# A nanobody against a Bacteriovoracales metallo-endopeptidase domain

A tyrosine on one of the target's helices lay in the middle of this binding site, with hydrophobic residues beside it and lysines and arginines around them. The target was a lysine-specific metallo-endopeptidase domain-containing protein from Bacteriovoracales, and the binder was a nanobody. Nothing was measured: the structures and effects described here all came from computational prediction.

Target sequence: MKYLVLLMLTLNANAAIFVSNTCSEDQKEMLIKDTQKSRADMKSIIKDLRQYKKQNPYMNNNIEKKINKAIVVMKCSLARTYWTKHKCVEPYGGAIAYTYAVIGKTVYITPSYWDYDIEGRQGIVLHELTHKCGTGDADYFWTHKPKDTNGTPWSDIADTYRYWQQNGTCIPELDC

Starting nanobody: EVQLVESGGGLVQAGGSLRLSCVASGITSNLDFVAWYRQPPGNERDWVATIFEDDTFYADSVKGRFTVSRDNAKNTLYLQMNSLEPEDTATYYCWDDERQIWGQGTLVTVSS

Structure prediction before any mutation:
Amino acid sequence: MKYLVLLMLTLNANAAIFVSNTCSEDQKEMLIKDTQKSRADMKSIIKDLRQYKKQNPYMNNNIEKKINKAIVVMKCSLARTYWTKHKCVEPYGGAIAYTYAVIGKTVYITPSYWDYDIEGRQGIVLHELTHKCGTGDADYFWTHKPKDTNGTPWSDIADTYRYWQQNGTCIPELDC
Amino acid sequence: EVQLVESGGGLVQAGGSLRLSCVASGITSNLDFVAWYRQPPGNERDWVATIFEDDTFYADSVKGRFTVSRDNAKNTLYLQMNSLEPEDTATYYCWDDERQIWGQGTLVTVSS
Repeated sequence: MKYLVLLMLTLNANAAIFVSNTCSEDQKEMLIKDTQKSRADMKSIIKDLRQYKKQNPYMNNNIEKKINKAIVVMKCSLARTYWTKHKCVEPYGGAIAYTYAVIGKTVYITPSYWDYDIEGRQGIVLHELTHKCGTGDADYFWTHKPKDTNGTPWSDIADTYRYWQQNGTCIPELDC
Repeated sequence: EVQLVESGGGLVQAGGSLRLSCVASGITSNLDFVAWYRQPPGNERDWVATIFEDDTFYADSVKGRFTVSRDNAKNTLYLQMNSLEPEDTATYYCWDDERQIWGQGTLVTVSS
């Protein structure tokens, strides 16, 4: 009885995940699961970053500053997932998913999104979310590991967070 | 049983201020990841503001006008709403991410 009541209460958790009726019922279910996974991954990245600080209490001040920034970026991005609306659309220029800069709350999901596994496709969405949280596109880490690029710290580069979501958290100066 | 109860809604003139409260009962740990949402009449529920531990985040439409805060001794989340506009008319809900629960909502009406 109490267990069933708790299960029914948790079934309303999806109210914070918004998916347009342009998506099929199967696509809606997958996007809800994708978003729940992405939230868990961001929480895990925050935990990993805090563990790095705890295990390295005398780390270089510049490295610690970048870790602190990355924690804020992940907290901000996680908060933004409660604002994100998903809309299934027609193909757009080879894009897997896209947003219109910082002016909207909608992530547009193209048919190509479904060609990726959950980690591949949600990494791209996370990359885009971090732009609202103080990152830019100084580099992309498809063929090399995260690093400072052209005077931009890795913590300010959106693709650092996509890389971490897909490959695990690593600190460029320490263990990437 | 854990419950969230919003209060403080009402009718206010444009340019006015209002303070909402969300009291959590039945909890044994702090409100560490909590948010305000609003649902305008005939529209979808939309995010307003989040407290994540000691950090706060705001939707662009309310930034600079709204302030979210928390009193852990009272297990209460607050939303201070200043410079209210008719577009802020909505039912306001609080959300607790750790416990995955919604409050029942409080109606705010901003008249011109």

Residues are numbered sequentially along each chain, without an antibody numbering scheme. Every substitution was made in the binder, and each mutant was compared with the working design, the best one up to that point.

## Around the target's Y82

F33I replaced a CDR1 phenylalanine that lay against the target's K43, L78 and Y82. The substitution was predicted to strengthen binding and entered the working design. Isoleucine kept L78 and Y82 but let go of K43. Elsewhere, the binder's D97 gained a salt bridge to the target's R39, and its Y37 and W95 reached the target's F18 and A16, while contacts from binder T50 to A79 and binder F57 to K75 lapsed. A smaller hydrophobic side chain may have let the surfaces settle together differently.

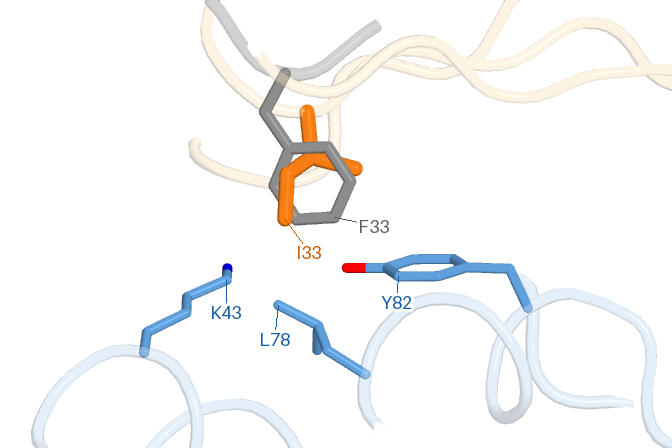
F33I beside the target's K43, L78 and Y82, with the old side chain gray, the new one orange and target residues blue. Dashes in these pictures mark polar contacts in a single prediction; a bond that most other predictions lack is treated as absent in the text.

D97Y altered a CDR3 aspartate that formed salt bridges with the target's R39 and K43 and both hydrogen-bonded to and lay against its Y82. This mutant was predicted to bind far worse. No reliable bound arrangement emerged, plausibly because a bulky, neutral ring could not replace a carboxylate between positive charges.

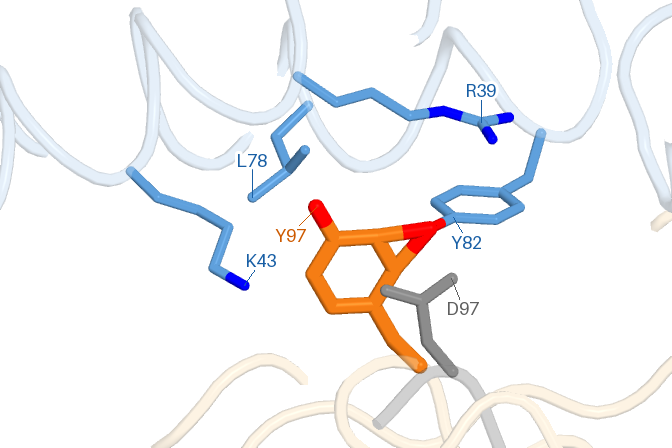
D97Y with the target's R39, K43, L78 and Y82.

D97A put a methyl group in place of the same aspartate, the partner of target R39, K43 and Y82. It was computed to be highly unfavorable, and the binder's placement became uncertain. Since a small neutral residue fared as poorly as a large one, the missing carboxylate was the likelier common cause.

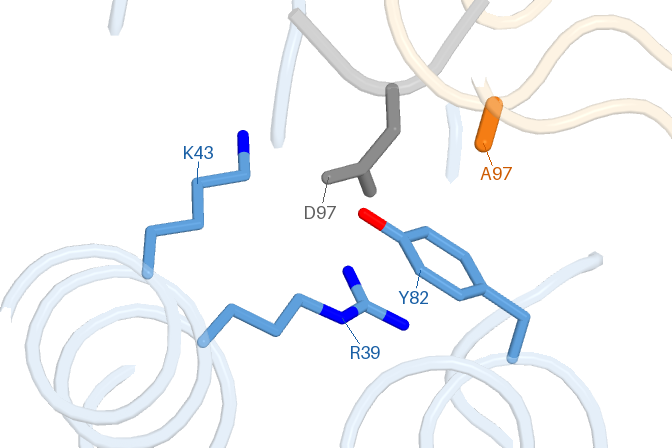
D97A with the target's R39, K43 and Y82.

W95G removed the CDR3 indole that rested on the target's N14, A15 and A16. Binding was predicted to weaken greatly, and the complex could not be modelled with confidence. Glycine probably left a gap against this stretch of the target and may also have loosened the binder's backbone.

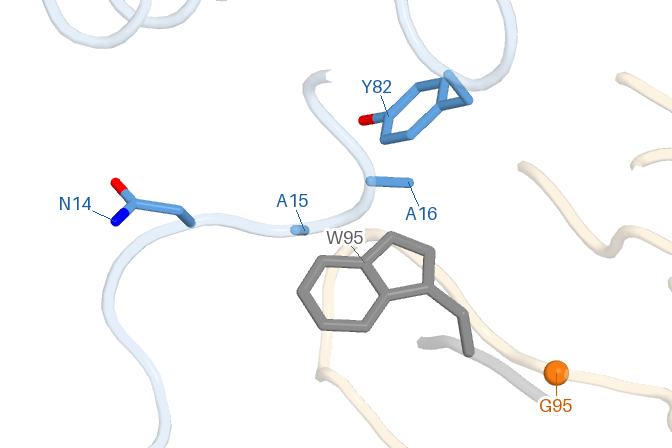
W95G with the target's N14, A15, A16 and Y82.

D97E lengthened the acid facing the target's R39, K43 and Y82 by one methylene. The change was predicted to be tolerated, with no clear gain, so aspartate stayed. Glutamate kept the K43 salt bridge and still lay against Y82, but lost the R39 bridge and the Y82 hydrogen bond. The binder's W95 gained a hydrogen bond to the backbone of target N14. Across the variants at 97, negative charge appeared to matter more than exact geometry.

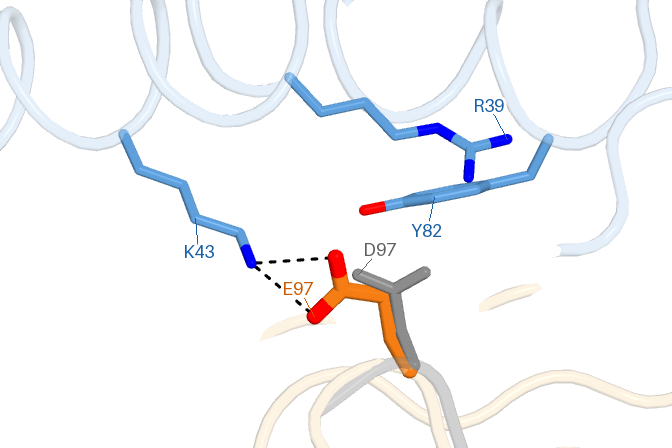
D97E with the target's R39, K43 and Y82.

I33Y put a phenol where isoleucine touched the target's L78 and Y82. It was predicted to be severely damaging, leaving no well-defined complex. Phenylalanine had been accommodated here in the starting design, so the ring alone was an incomplete explanation; the added hydroxyl may have lacked room or a polar partner.

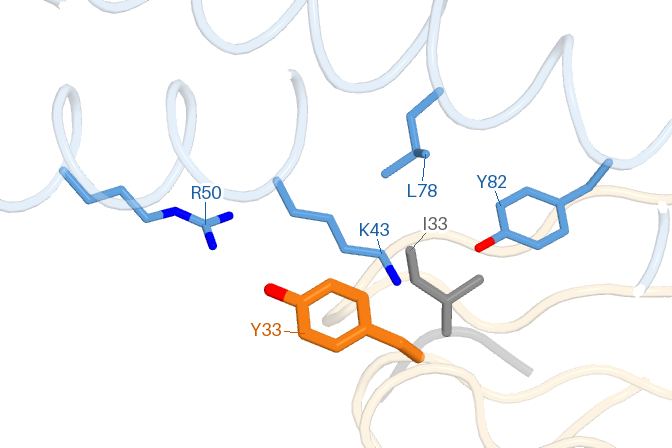
I33Y with the target's K43, R50, L78 and Y82.

## CDR2 and the target's K75 to A79

F52D exchanged a CDR2 ring, which covered the target's I46, K75 and L78, for a short acid. The mutant was predicted to bind far more weakly, and its position on the target was unresolved. Although K75 offered a positive charge, burying a carboxylate against I46 and L78 would probably have cost more than any salt bridge returned.

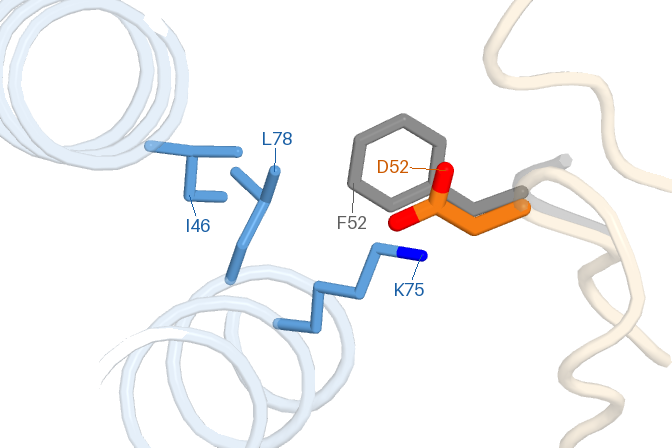
F52D with the target's I46, K75 and L78.

F57A trimmed another CDR2 phenylalanine, which sat on the target's A79. It was predicted to weaken binding. Alanine only grazed A79, and a new contact between the binder's I33 and the target's K43 did not compensate. The ring presumably supplied the reach needed to cover this part of the helix.

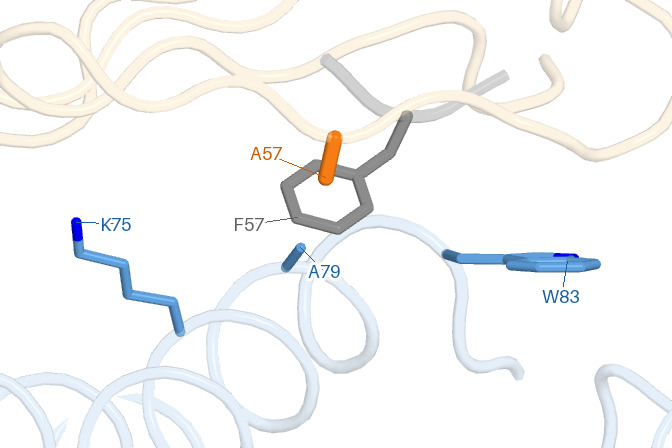
F57A with the target's K75, A79 and W83.

F52I placed a branched aliphatic side chain where phenylalanine met the target's I46, K75 and L78. This mutant was predicted to bind more tightly, making F33I/F52I the working design. Isoleucine gave up I46, retained K75 and L78, and added A79. Its compact shape seemed to suit the helix surface better while keeping the contact hydrophobic.

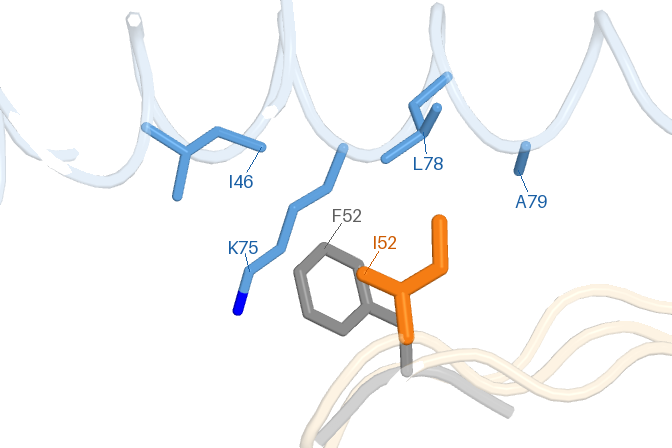
F52I with the target's I46, K75, L78 and A79.

## CDR3 and CDR1 on either side of Y82

W95F reduced the size of the aromatic residue that, in the new working design, touched the target's A15, A16 and Y82. Predicted binding was essentially unchanged, and tryptophan was retained. Phenylalanine reached the same target residues, suggesting that a flat ring sufficed and the indole nitrogen was dispensable.

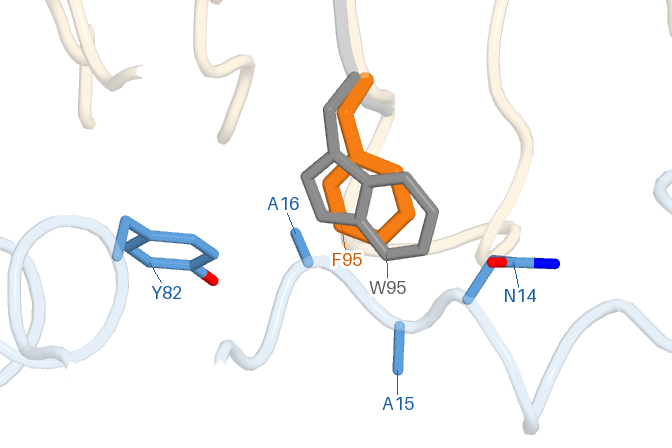
W95F with the target's N14, A15, A16 and Y82.

I33K introduced a positive charge in place of the isoleucine, whose steady partner was now the target's Y82. The substitution was computed to be strongly unfavorable, with no dependable binding mode. Lysine would have brought a charge into a hydrophobic contact and near the target's K43. Together with tyrosine, it suggested that this position was ill suited to polar groups.

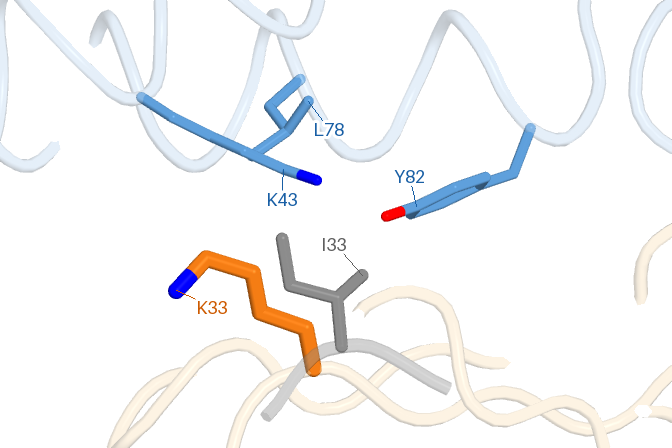
I33K with the target's K43, L78 and Y82.

A35E changed a CDR1 alanine whose methyl group touched the target's Y82. Much weaker binding was predicted, and the nanobody found no convincing placement. Glutamate probably forced both extra volume and a charge into a close, nonpolar contact.

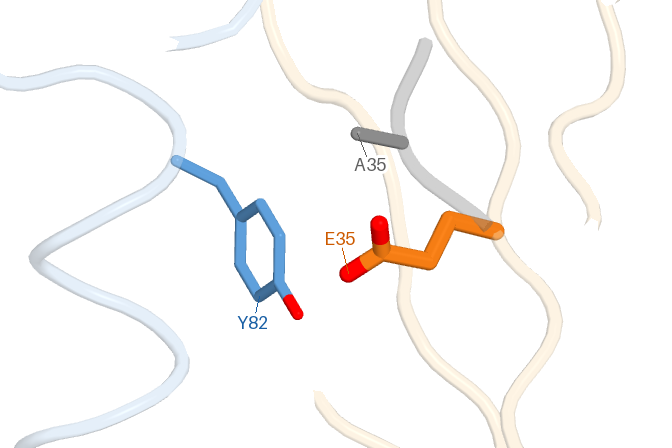
A35E with the target's Y82.

A35W put an indole at the same point of contact with the target's Y82. It too was predicted to bind far worse, and the modelled complex was unreliable. With a charged and a hydrophobic replacement both faring badly, lack of space was the simplest reading.

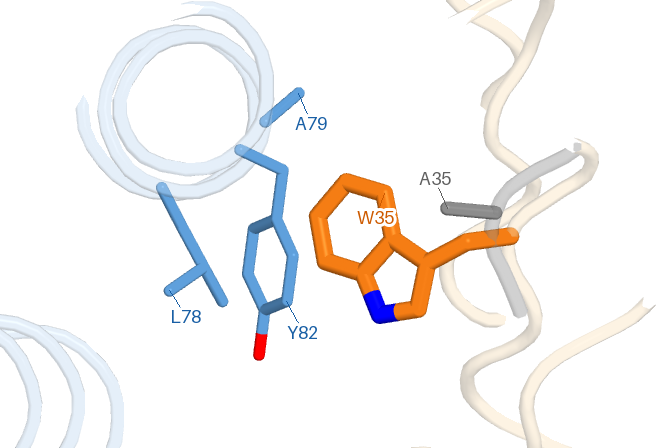
A35W with the target's L78, A79 and Y82.

## The target's helix face and N-terminal stretch

I52W enlarged the CDR2 residue lying on the target's K75, L78 and A79. This was predicted to weaken binding sharply. Tryptophan touched I46, K75 and L78, as the original phenylalanine had, but lost A79. The binder's F57 also came away from target C76, and its W95 from target Y82. The large ring may have propped the surfaces apart.

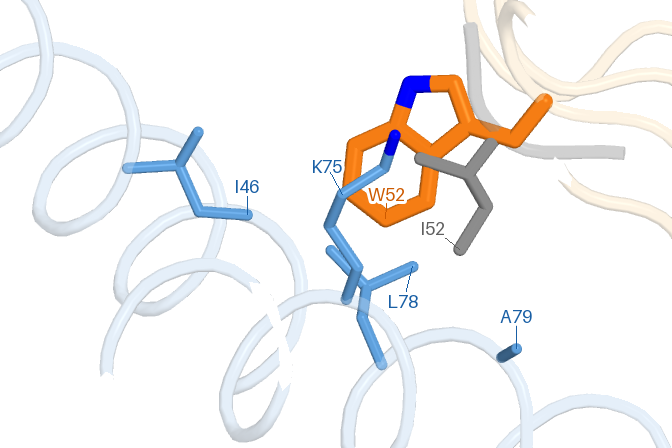
I52W with the target's I46, K75, L78 and A79.

W95V substituted a short, branched side chain for the indole on the target's A15, A16 and Y82. It was predicted to be very damaging. Valine made no lasting contact with the target, and the salt bridge from binder D97 to target R39 disappeared. Hydrophobicity alone apparently fell short: tryptophan and phenylalanine could span the gap, whereas valine and glycine could not.

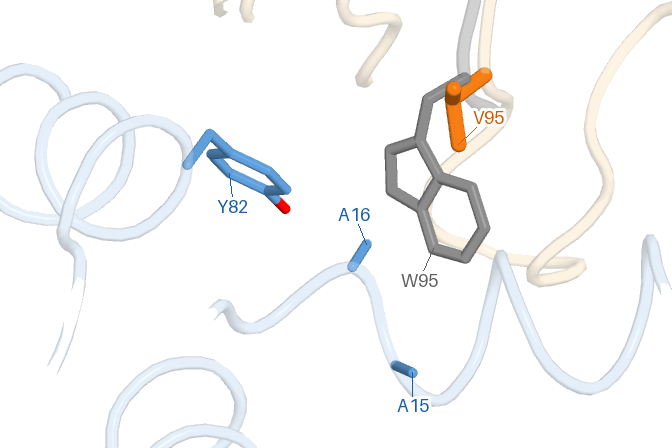
W95V with the target's A15, A16 and Y82.

I52V removed one carbon from the isoleucine against the target's K75, L78 and A79. The mutant was predicted to bind about equally well, and isoleucine was kept. Valine held K75 and A79 but lost L78. Meanwhile the binder's E53 settled against target K75, and its W102 gained packing and a backbone hydrogen bond with target A13, perhaps offsetting the loss. Either compact, branched residue seemed to fit.

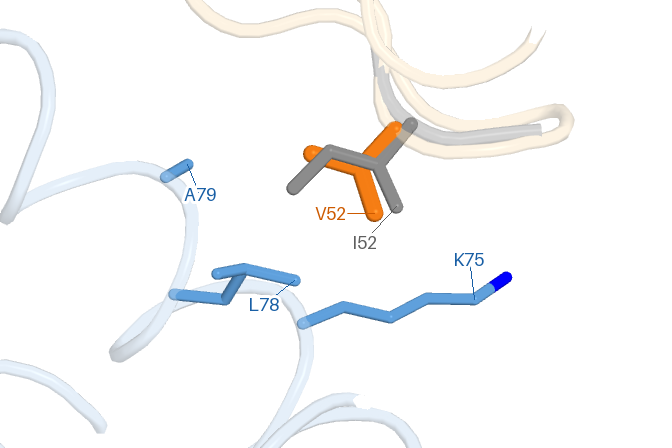
I52V with the target's K75, L78 and A79.

Q100W changed a CDR3 glutamine that only brushed the target's A15 and Q36. The substitution was computed to be unfavorable. Tryptophan did rest against Q36, so the contacts did not explain the result.

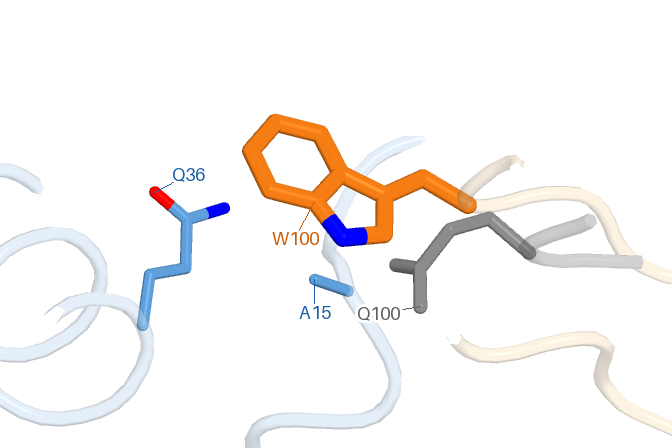
Q100W with the target's A15 and Q36.

T50L replaced a small, polar CDR2 residue that touched the target's Y82. It was predicted to be highly advantageous and joined the working design. Leucine reached both A79 and Y82. Nearby, the binder's F57 moved from target C76 to W83 and its E53 lay against target K75, while the binder's W47 and W95 lost contact with Y82. The longer nonpolar side chain probably filled space over the helix that threonine had left open, and spared the interface a buried hydroxyl.

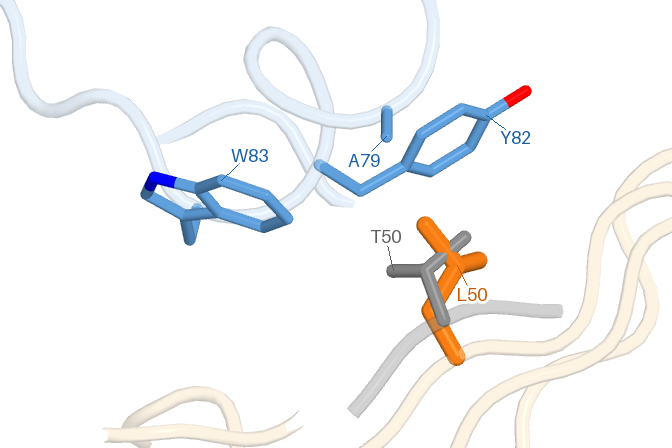
T50L with the target's A79, Y82 and W83.

## The interface as a whole

The best design overall was F33I/T50L/F52I. It was predicted to bind far better than the starting nanobody, and its interface was modelled with confidence.

Final nanobody: EVQLVESGGGLVQAGGSLRLSCVASGITSNLDIVAWYRQPPGNERDWVALIIEDDTFYADSVKGRFTVSRDNAKNTLYLQMNSLEPEDTATYYCWDDERQIWGQGTLVTVSS

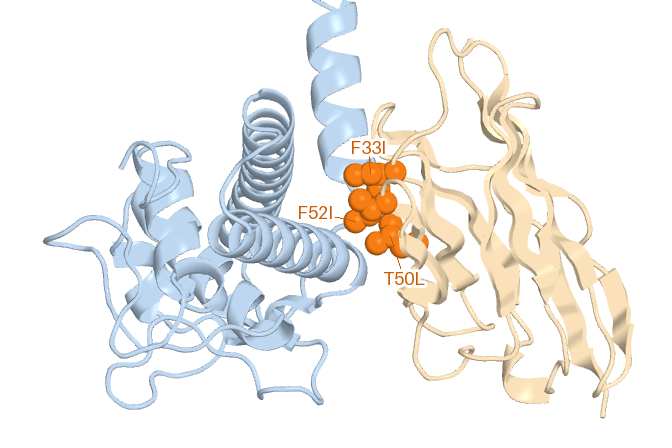
The whole final complex, with the target pale blue, the binder pale orange and side chains that differ from the start as orange spheres.

The predictions favored well-fitted aliphatic side chains over the target's L78, A79 and Y82: isoleucine at binder position 33, leucine at 50, and isoleucine or valine at 52. Position 35, close against Y82, fared best as alanine. Aromatic rings were favored where more reach seemed necessary, with phenylalanine at 57 over the target's A79 and W83, and tryptophan or phenylalanine at 95 against its A15 and A16.

Around this core, the predictions favored an acid at binder position 97, facing the target's R39 and K43. In the final model, the binder's E53 also paired with target R50 and K75, its D55 with K75, and its D46 with K105. The binder's framework residues Y37, W47 and W102 added packing, and Y37 hydrogen-bonded to the backbone of target Y82. None of these supporting positions was varied, so their individual importance remained untested.

The changes to avoid, according to the predictions, were a charge at binder positions 33, 35 or 52, tyrosine at 33, tryptophan at 35, 52 or 100, small side chains at 57 or 95, and loss of the acid at 97.